# Reading a nanobody's interface with a clostridial phosphoesterase

The surface this nanobody covers on its target, a phosphoesterase from Clostridia, takes in the end of a helix and the neighbouring strands and loops. Charged side chains lie there among nonpolar patches and exposed backbone.

Target sequence: MFRDRERRGKKRCFSPRQGSARLGGKDAGRRDFMKTVVVISDTHRNVAPLSQISQVLSECDIIVHLGDMASDARELMRTYPEKTYVLAGNNDFFGGADEVVIDVEGRRIFACHGHRYGVKSGTERLVAAAKTKLCDIALYGHTHEAETREENGVLLINPGCMTRYSYKKSYCYLVVEKTKAVATLVEIPERG

Starting nanobody: QVQLVESGGGLVQPGGSLRLSCAASGRTSDLLSIDAMAWFRQAPGQGLEAVATISRSGFKIYYADSVKGRFTISRDNSKNTLYLQMNSLRAEDTAVYYCAAIVQWGGNFEYWGQGTLVTVSS

The two are predicted to dock like this:
Amino acid sequence: MFRDRERRGKKRCFSPRQGSARLGGKDAGRRDFMKTVVVISDTHRNVAPLSQISQVLSECDIIVHLGDMASDARELMRTYPEKTYVLAGNNDFFGGADEVVIDVEGRRIFACHGHRYGVKSGTERLVAAAKTKLCDIALYGHTHEAETREENGVLLINPGCMTRYSYKKSYCYLVVEKTKAVATLVEIPERG
Amino acid sequence: QVQLVESGGGLVQPGGSLRLSCAASGRTSDLLSIDAMAWFRQAPGQGLEAVATISRSGFKIYYADSVKGRFTISRDNSKNTLYLQMNSLRAEDTAVYYCAAIVQWGGNFEYWGQGTLVTVSS
């Protein structure tokens, strides 16, 4: 039978406009072939690690916060409104989009927190959703386990978490080109 | 706001062919916001299955493994119409088929049609 379409509560998609980084003249050089994406997830009210990577956040082309908690990205949205995407996790009742497709250099990136696709029990549903949406990169969180791998033609990326009590805090630095994408998991060192 | 209306369903014998259409209507700005369109289906007692997806440009296409080689998705942007050519139909293709669309800045299929029934039976 026909399944009810997903009813959206108060959650809204925060899809900032692609920045006005278009080159004005004919000098669309090598920099237009590559974009950098910083992927963050599961900060759980601990925003101090974001200050530790402020230089990377300022310099990258796109910031994605995968939720838990979407409110932890409030300052990123204020400071970088044209390049910040915020997703809603299972603990986010207001703020953040449930999922988004980000077009970067002709590559389509599917981003979500992952809980709606059962990522703690396997990634098959997540990969199927990404493929249905014509994406070959999928960003997810929820498990708090940093990981990169390919599954059925989809590059899966979990940036890990930044929870206060985790001994290992991390994010992903993703470089996207038309023909390839390279994900690097970056650990955030402990501070005194 | 976009309306999606499917047509072309019906009763067909195994091995036969059928062509589904989905007409999109609405304000021009809303129609231009559509990023990709897809066909889904739901067989009796089963969940919703993605059948095929096509981008606005037509250059990116997805097919479920169960229909690959038998079904062809296409679109005519001048008529704002999506098509599904279904060949070599089998009994397991019996389902209600739904047209759906993703808008820019969304990650979900926001617009859905009411569905059209396809029955493959002797």
């Amino acid at each position: 039978m026909f399944r009810d379409r997903e009813r959206r509560g108060k959650k809204r998609c925060f899809s900032p406009r692609q920045g006005s980084a278009r080159l004005g003249g004919k000098d669309a050089g090598r920099r237009d072939f590559m974009k950098t994406v910083v992927v963050i997830s599961d900060t759980h009210r601990n925003v101090a690690p974001l200050s530790q990577i402020s230089q990377v956040l300022s310099e990258c082309d796109i910031i994605v916060h995968l939720g838990d908690m979407a409110s932890d990205a409030r300052e990123l949205m204020r400071t970088y409104p044209e390049k910040t995407y915020v997703l809603a996790g299972n603990n986010d009742f207001f703020g953040g989009a449930d999922e988004v497709v980000i077009d970067v250099e002709g590559r389509r990136i599917f981003a979500c927190h992952g809980h709606r696709y059962g990522v703690k029990s396997g990634t098959e549903r997540l990969v199927a959703a990404a493929k249905t949406k014509l994406c070959d990169i999928a960003l997810y969180g929820h498990t708090h386990e940093a990981e990169t791998r390919e599954e059925n033609g989809v590059l899966l990326i979990n940036p890990g978490c930044m929870t206060r009590y985790s001994y290992k805090k991390s994010y992903c630095y993703l470089v996207v080109e038309k023909t390839k994408a390279v994900a690097t998991l970056v650990e955030i060192p402990e501070r005194g | 706001q976009v309306q999606l209306v499917e047509s072309g369903g019906g009763l067909v014998q195994p091995g036969g062919s059928l062509r589904l259409s989905c007409a999109a209507s609405g304000r021009t700005s809303d129609l231009l916001s559509i990023d990709a369109m897809a066909w889904f289906r739901q067989a009796p007692g089963q969940g919703l299955e993605a059948v095929a997806t096509i981008s606005r440009s037509g250059f990116k296409i997805y097919y479920a493994d169960s229909v690959k080689g038998r079904f062809t998705i296409s679109r005519d942007n001048s008529k704002n119409t999506l098509y599904l050519q279904m060949n070599s139909l089998r009994a397991e293709d019996t389902a209600v088929y739904y047209c759906a669309a993703i808008v820019q800045w969304g990650g979900n299929f926001e617009y859905w049609g009411q569905g059209t029934l396809v029955t493959v039976s002797s």

The target's helix ends in Lys131, Thr132 and Lys133, with Leu134 just beyond. Its Glu99, Gly106 and Arg108 lie on the nearby strands and loops. The binder faces them with its variable loops, CDR1, CDR2 and CDR3, and part of its framework. Numbering runs sequentially along each chain and follows no antibody scheme.

Every structure and binding outcome here is computed, and none is measured. Each variant is made from the working design, the best one so far, and compared with it.

## CDR1 and the target's Arg108

Q: If the binder's Asp35 to Trp swap is introduced, what happens to binding?

A: Predicted binding decreases. Asp35 forms a salt bridge with the target's Arg108, whereas the tryptophan variant cannot be placed reliably on the target. Losing the negative charge, adding a bulky ring, or both could be responsible. Asp35 stays.

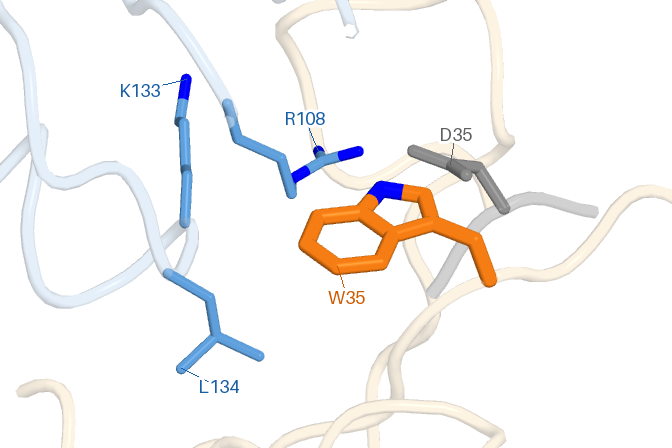
Asp35 to Trp near the target's Arg108, Lys133 and Leu134, with the old side chain gray, the new one orange and target residues blue. The close-ups each come from a single predicted structure, whose polar contacts are dashed; the text follows the consensus of the predictions, so the two can differ.

## The middle of CDR3 and the flank of CDR2

Q: Could Trp105 to Tyr, in CDR3, cost the binder some of its grip?

A: No, the predicted grip tightens. Tryptophan rests against the target's Tyr85, while tyrosine only grazes its Arg5 and Val100. Those lighter contacts do not explain the gain, though a smaller residue may be easier to accommodate. Tyr105 enters the working design.

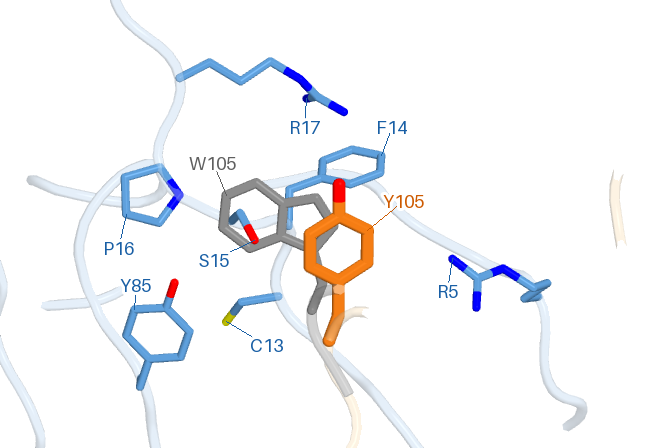
Trp105 to Tyr, with target residues including Arg5 and Tyr85.

Q: Is the binder worse than the working design after Ile61 to Met in CDR2 and Tyr105 to Gly in CDR3?

A: No, it is predicted to bind far better. Binder residue 61 brushes the target's Leu134 before and after. Gly105 keeps a faint contact with the target's Val100 and loses the one with Arg5. Glycine may let the loop bend more comfortably, but this pairing cannot assign the credit. Both swaps are carried forward.

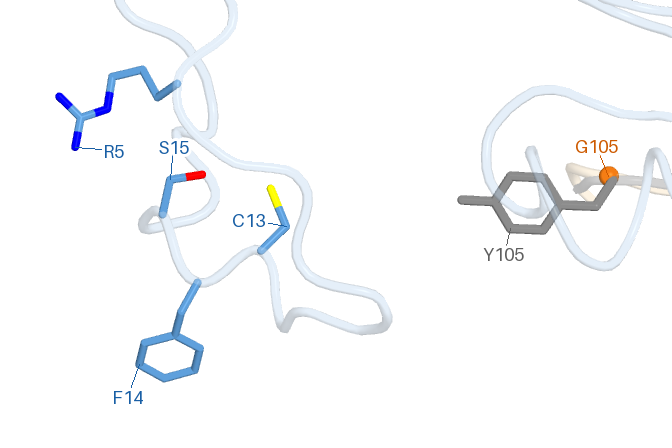
Tyr105 to Gly, with the target's Arg5, Cys13, Phe14 and Ser15.

## Around the end of the target helix

Q: Is the variant with Thr53 to Leu in CDR2 and Asn108 to Arg in CDR3 an improvement or a regression?

A: A large regression in predicted binding. The binder's Thr53 hydrogen-bonds to the backbone of target Thr132 and leans on Leu134, while its Asn108 lies against target Glu99. The variant docks differently, and neither new residue keeps a consistent contact, even though arginine could in principle pair with glutamate. Either swap may be at fault, and both are dropped.

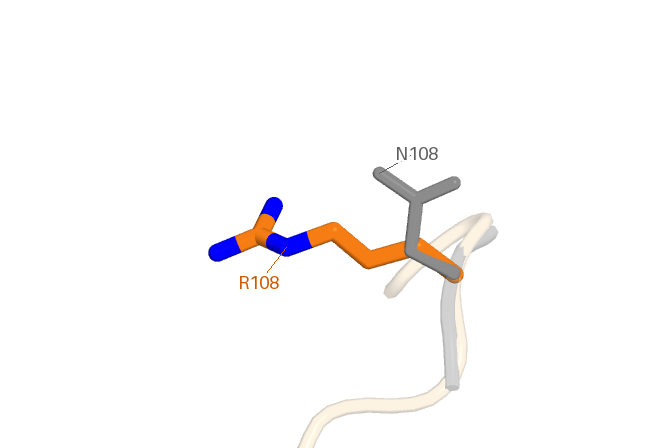
The binder's Asn108 to Arg swap in overlaid designs, with no target residue near enough to draw.

Q: How does a variant with Asp35 to Arg, Ile54 to Tyr and Gly107 to His, one in each CDR, stack up against the working design?

A: Far behind it on predicted binding. Asp35's salt bridge to target Arg108 disappears, as do Ile54's light touch on target Leu134 and Gly107's backbone hydrogen bond to target Lys133. The binder settles in another orientation, with Tyr54 against the target's Phe93, Arg35 skimming that ring and His107 without a regular partner. Repulsion between arginines is one plausible cause, but it is not isolated. None of these swaps is kept.

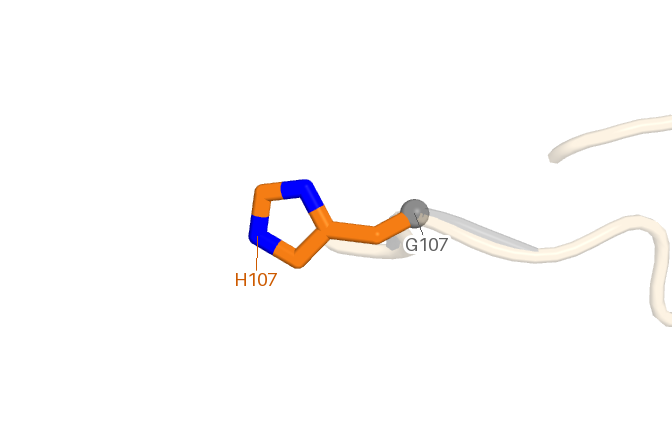
Gly107 to His in overlaid designs, with no target residue within drawing range.

Q: Suppose Tyr62 to Arg in CDR2 and Gly105 to Ser in CDR3 were present. Would this be a poorer binder?

A: Yes, a far poorer one by prediction, with no dependable docking. Tyr62 lies across the target's Lys131 and Thr132, and Gly105 just reaches its Val100. Arginine would put a positive charge beside a lysine, while serine could restrict the loop. Their effects cannot be separated here, and both are discarded.

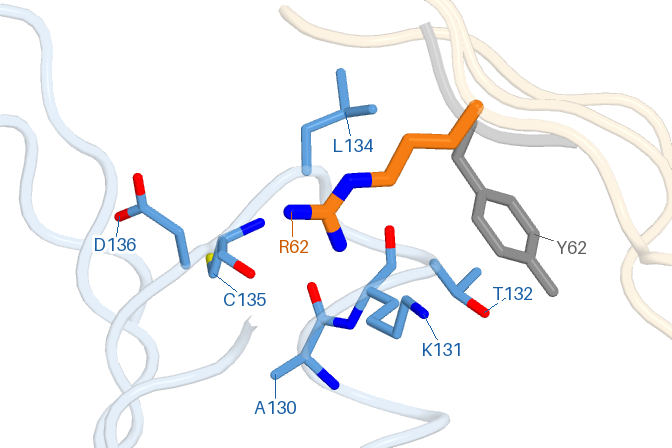
Tyr62 to Arg overlaid on the earlier pose, near the target's Lys131, Thr132 and Leu134.

Q: What happens to binding when the binder's Thr53 to Val is introduced alone?

A: Predicted binding decreases sharply, and no convincing complex forms. Valine is nearly threonine's shape, with a methyl in place of the hydroxyl. It could presumably still meet the target's Leu134, but its side chain cannot hydrogen-bond to the backbone of Thr132. That suggests the hydroxyl matters a great deal. Thr53 stays.

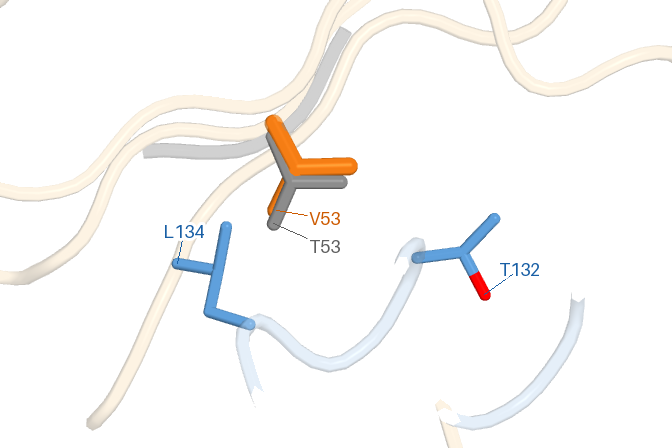
Thr53 to Val beside the target's Thr132 and Leu134.

Q: Could Lys60 to Arg in CDR2, together with Ile102 to Arg in CDR3, cost the binder some grip?

A: Yes, the modelled grip loosens greatly, and the binder's placement becomes uncertain. Lys60 donates a hydrogen bond to the backbone of target Gly106, and Ile102 sits against target Lys133. The first swap preserves charge, whereas the second brings a new positive charge toward a lysine. That makes the second chemically more suspect, though unproven. Neither is retained.

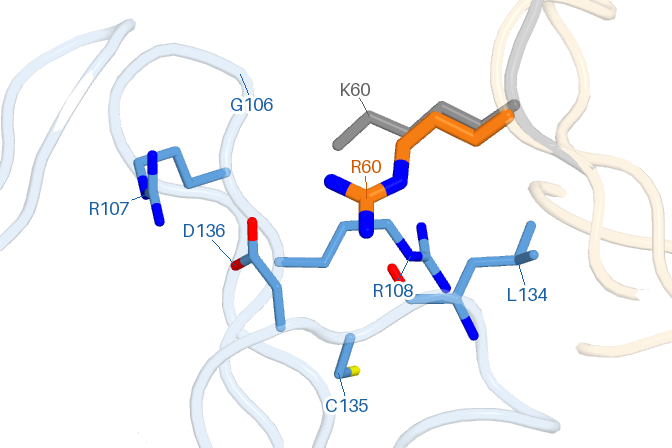
Lys60 to Arg overlaid on the earlier pose, near the target's Gly106, Arg108 and Leu134.

## The rim of the interface

Q: Is the binder worse after Lys60 to Gln?

A: No, it is expected to bind about the same. The hydrogen bond gives way to glancing contacts with the target's Gly106, Arg108 and Leu134, while the binder's Thr53 gains packing against target Thr132. The lysine's bond therefore seems dispensable, or its loss is offset. The working design keeps Lys60.

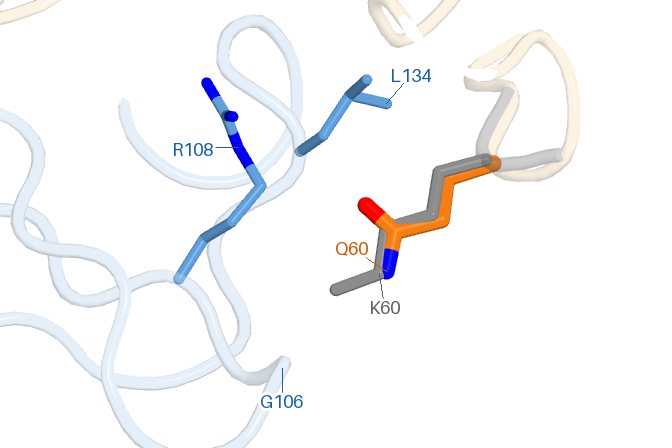
Lys60 to Gln in overlaid designs, with the target's Gly106, Arg108 and Leu134.

Q: In terms of binding, is Phe59 to Asp, in CDR2, an improvement or a regression?

A: A predicted improvement. Neither residue makes lasting contact with the target, so contacts offer no explanation. A negative charge might suit this lysine- and arginine-rich surface from a distance, or aspartate might favor a useful loop shape. Asp59 is carried forward.

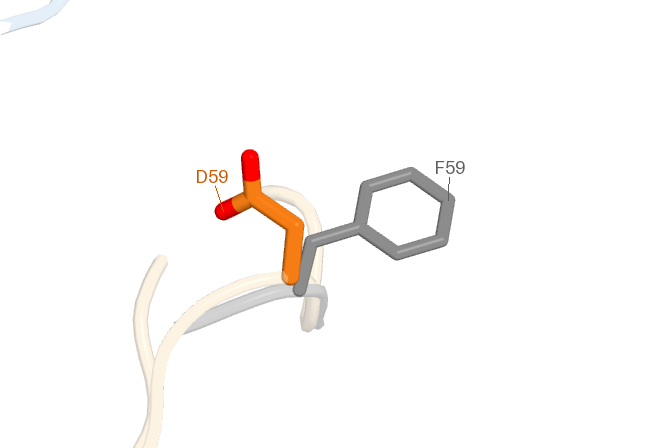
Phe59 to Asp in overlaid designs, with no target residue close enough to show.

Q: How does Gly105 to Tyr, alone in CDR3, stack up against the working design?

A: Behind it on computed binding. Glycine grazes the target's Val100, and tyrosine adds only a faint touch on Val101. This variant isolates the position and supports a role for glycine in the earlier paired gain, perhaps through its small size or backbone freedom. The share owed to Met61 remains unknown. Gly105 stays.

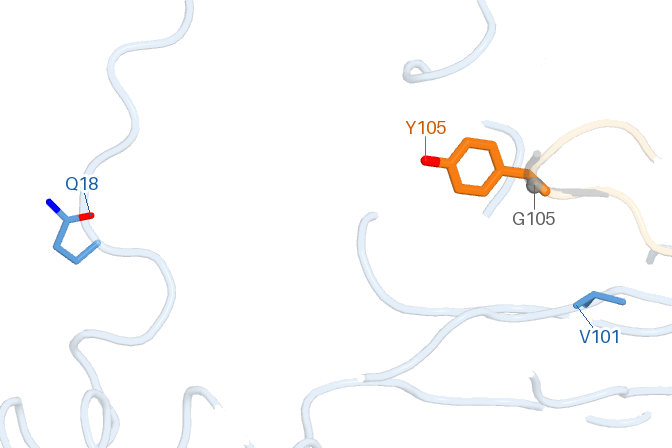
Gly105 to Tyr, with the target's Gln18 and Val101.

Q: Suppose Ser29 to Glu in CDR1, Ile54 to Val in CDR2 and Asn108 to Gln in CDR3 were present. Would the binder be poorer?

A: No, it is predicted to be better. Binder residue 29 still has no regular partner, 54 still brushes target Leu134, and 108 still rests on target Glu99. Extra negative charge or glutamine's longer reach might help, but the unchanged contacts single out nothing. All three swaps join the working design.

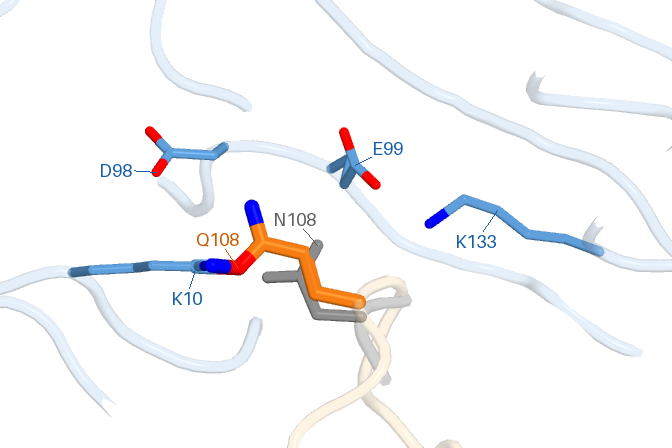
Asn108 to Gln, with the target's Lys10, Asp98, Glu99 and Lys133.

## CDR2 and CDR3 beside the target strands

Q: With Ser55 to Ile in CDR2 and Gly105 to Lys in CDR3, what happens to binding?

A: Predicted binding decreases steeply. Where Ser55 only skims the target's Leu134, isoleucine presses on both Leu134 and Arg108. Binder residue 105 trades light contacts with target Arg12 and Val100 for light ones with Val100 and Val101. The binder shifts, and its Phe109 gains contact with target Lys133. More contact need not mean a better fit, as the added bulk may displace the binder. Both swaps are dropped.

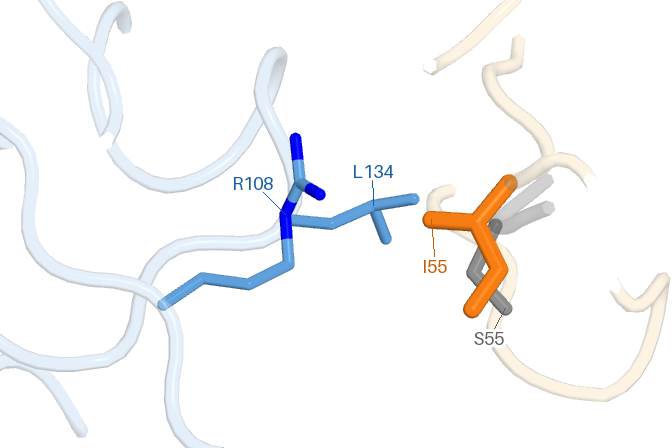
Ser55 to Ile beside the target's Arg108 and Leu134.

Q: Could Gly105 to Leu and Gly107 to Asn, both in CDR3, weaken the binder's grip?

A: Yes, the predicted grip loosens severely, leaving no trustworthy arrangement of the pair. In the working design, Gly105 lightly meets target Arg12 and Val100, and Gly107's backbone hydrogen-bonds to target Lys133. A side chain at either position could hinder that close approach. Both glycines remain.

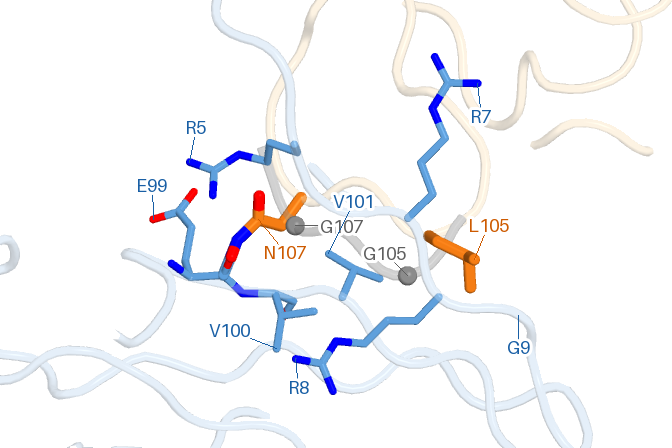
Gly105 to Leu and Gly107 to Asn, with target residues including Glu99, Val100 and Val101.

Q: Is the binder worse after Gly105 to Tyr and Gln108 to Pro in CDR3?

A: Yes, it is modelled to bind far worse. It docks another way: Tyr105 lies on target Gly96 and Ala97, where glycine had grazed Arg12 and Val100. Binder residue 108 leaves target Glu99 for the stretch from Glu82 to Tyr85. Tyr105 is already unfavorable alone, and proline's rigid backbone may add to the cost. Neither swap is kept.

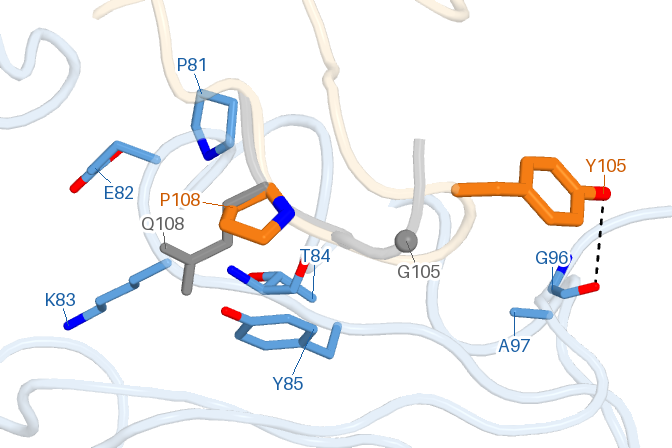
Gly105 to Tyr and Gln108 to Pro in overlaid designs, with the target's Pro81 through Tyr85, Gly96 and Ala97.

## The helix face and the sides of CDR3

Q: Is Tyr62 to Ser, in CDR2, an improvement or a regression?

A: A large predicted regression, with no well-defined docking. Serine keeps a hydroxyl but lacks the ring that covers the target's Lys131 and Thr132. Loss of that broad packing surface is the likely cause, and it also fits the earlier variant carrying arginine here. Tyr62 stays.

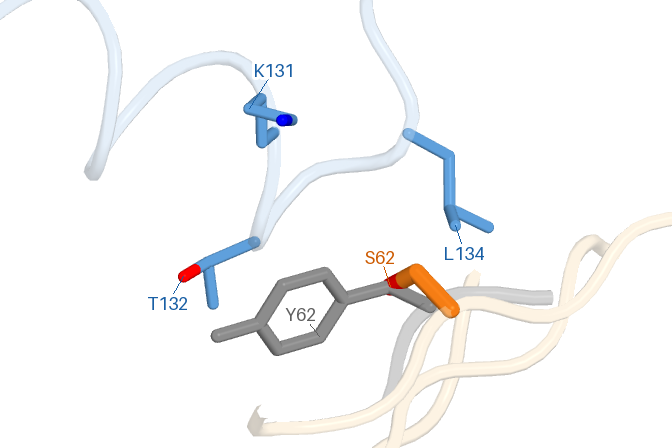
Tyr62 to Ser overlaid on the earlier pose, with the target's Lys131, Thr132 and Leu134.

Q: How does the CDR3 variant with Val103 to Glu and Tyr111 to Asn stack up against the working design?

A: Behind it in predicted binding. Neither position consistently touches the target before or after, and the binder's Lys60 even gains packing on target Leu134. Contacts leave the loss unexplained, although the original residues may support CDR3's shape. Both swaps are set aside.

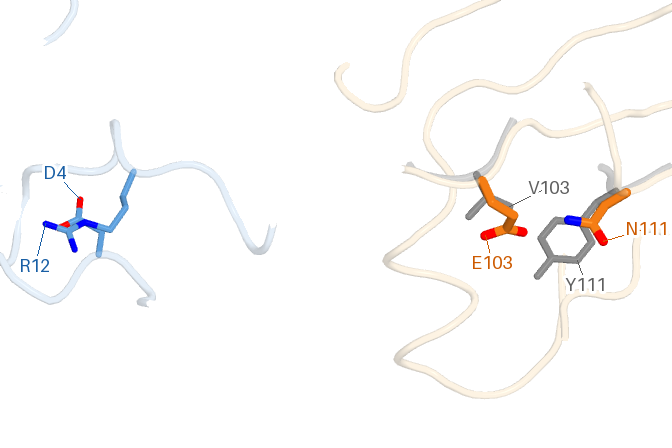
Val103 to Glu and Tyr111 to Asn, with the target's Asp4 and Arg12.

## The whole interface

The best design overall carries Ser29 to Glu, Ile54 to Val, Phe59 to Asp, Ile61 to Met, Trp105 to Gly and Asn108 to Gln. It is predicted to bind far better than the start, with a confidently modelled interface.

Final nanobody: QVQLVESGGGLVQPGGSLRLSCAASGRTEDLLSIDAMAWFRQAPGQGLEAVATVSRSGDKMYYADSVKGRFTISRDNSKNTLYLQMNSLRAEDTAVYYCAAIVQGGGQFEYWGQGTLVTVSS

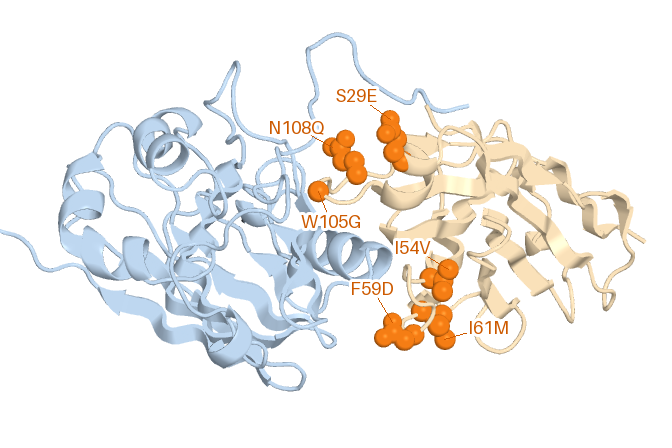
The final complex, with the target pale blue, the binder pale orange and side chains that differ from the start as orange spheres.

At the target's helix, the predictions most clearly favor an aromatic ring at binder position 62 and threonine at 53, whose hydroxyl can reach the backbone of target Thr132. The binder's nonpolar Ala50 and Phe109 also cover Thr132, and its Ile102 lies against target Lys133. Beyond the helix, acidic Asp35 pairs with target Arg108, and framework Trp112 rests on target Phe2.

In CDR3, the predictions favor a glycine-rich stretch that binds through its backbone. Glycine is preferred at 105, the binder's Gly106 bonds backbone to backbone with target Val101, and its Gly107 bonds to target Lys133. Gln108 then packs against target Glu99. Away from direct contact, aspartate is favored over phenylalanine at binder position 59, while position 60 tolerates glutamine.

The predictions argue against bulk at binder position 105, replacing Asp35 with a large residue, and removing the hydroxyl at 53 or the ring at 62. Every variant that adds positive charge also fares far worse, although each carries several swaps, so that warning is less certain.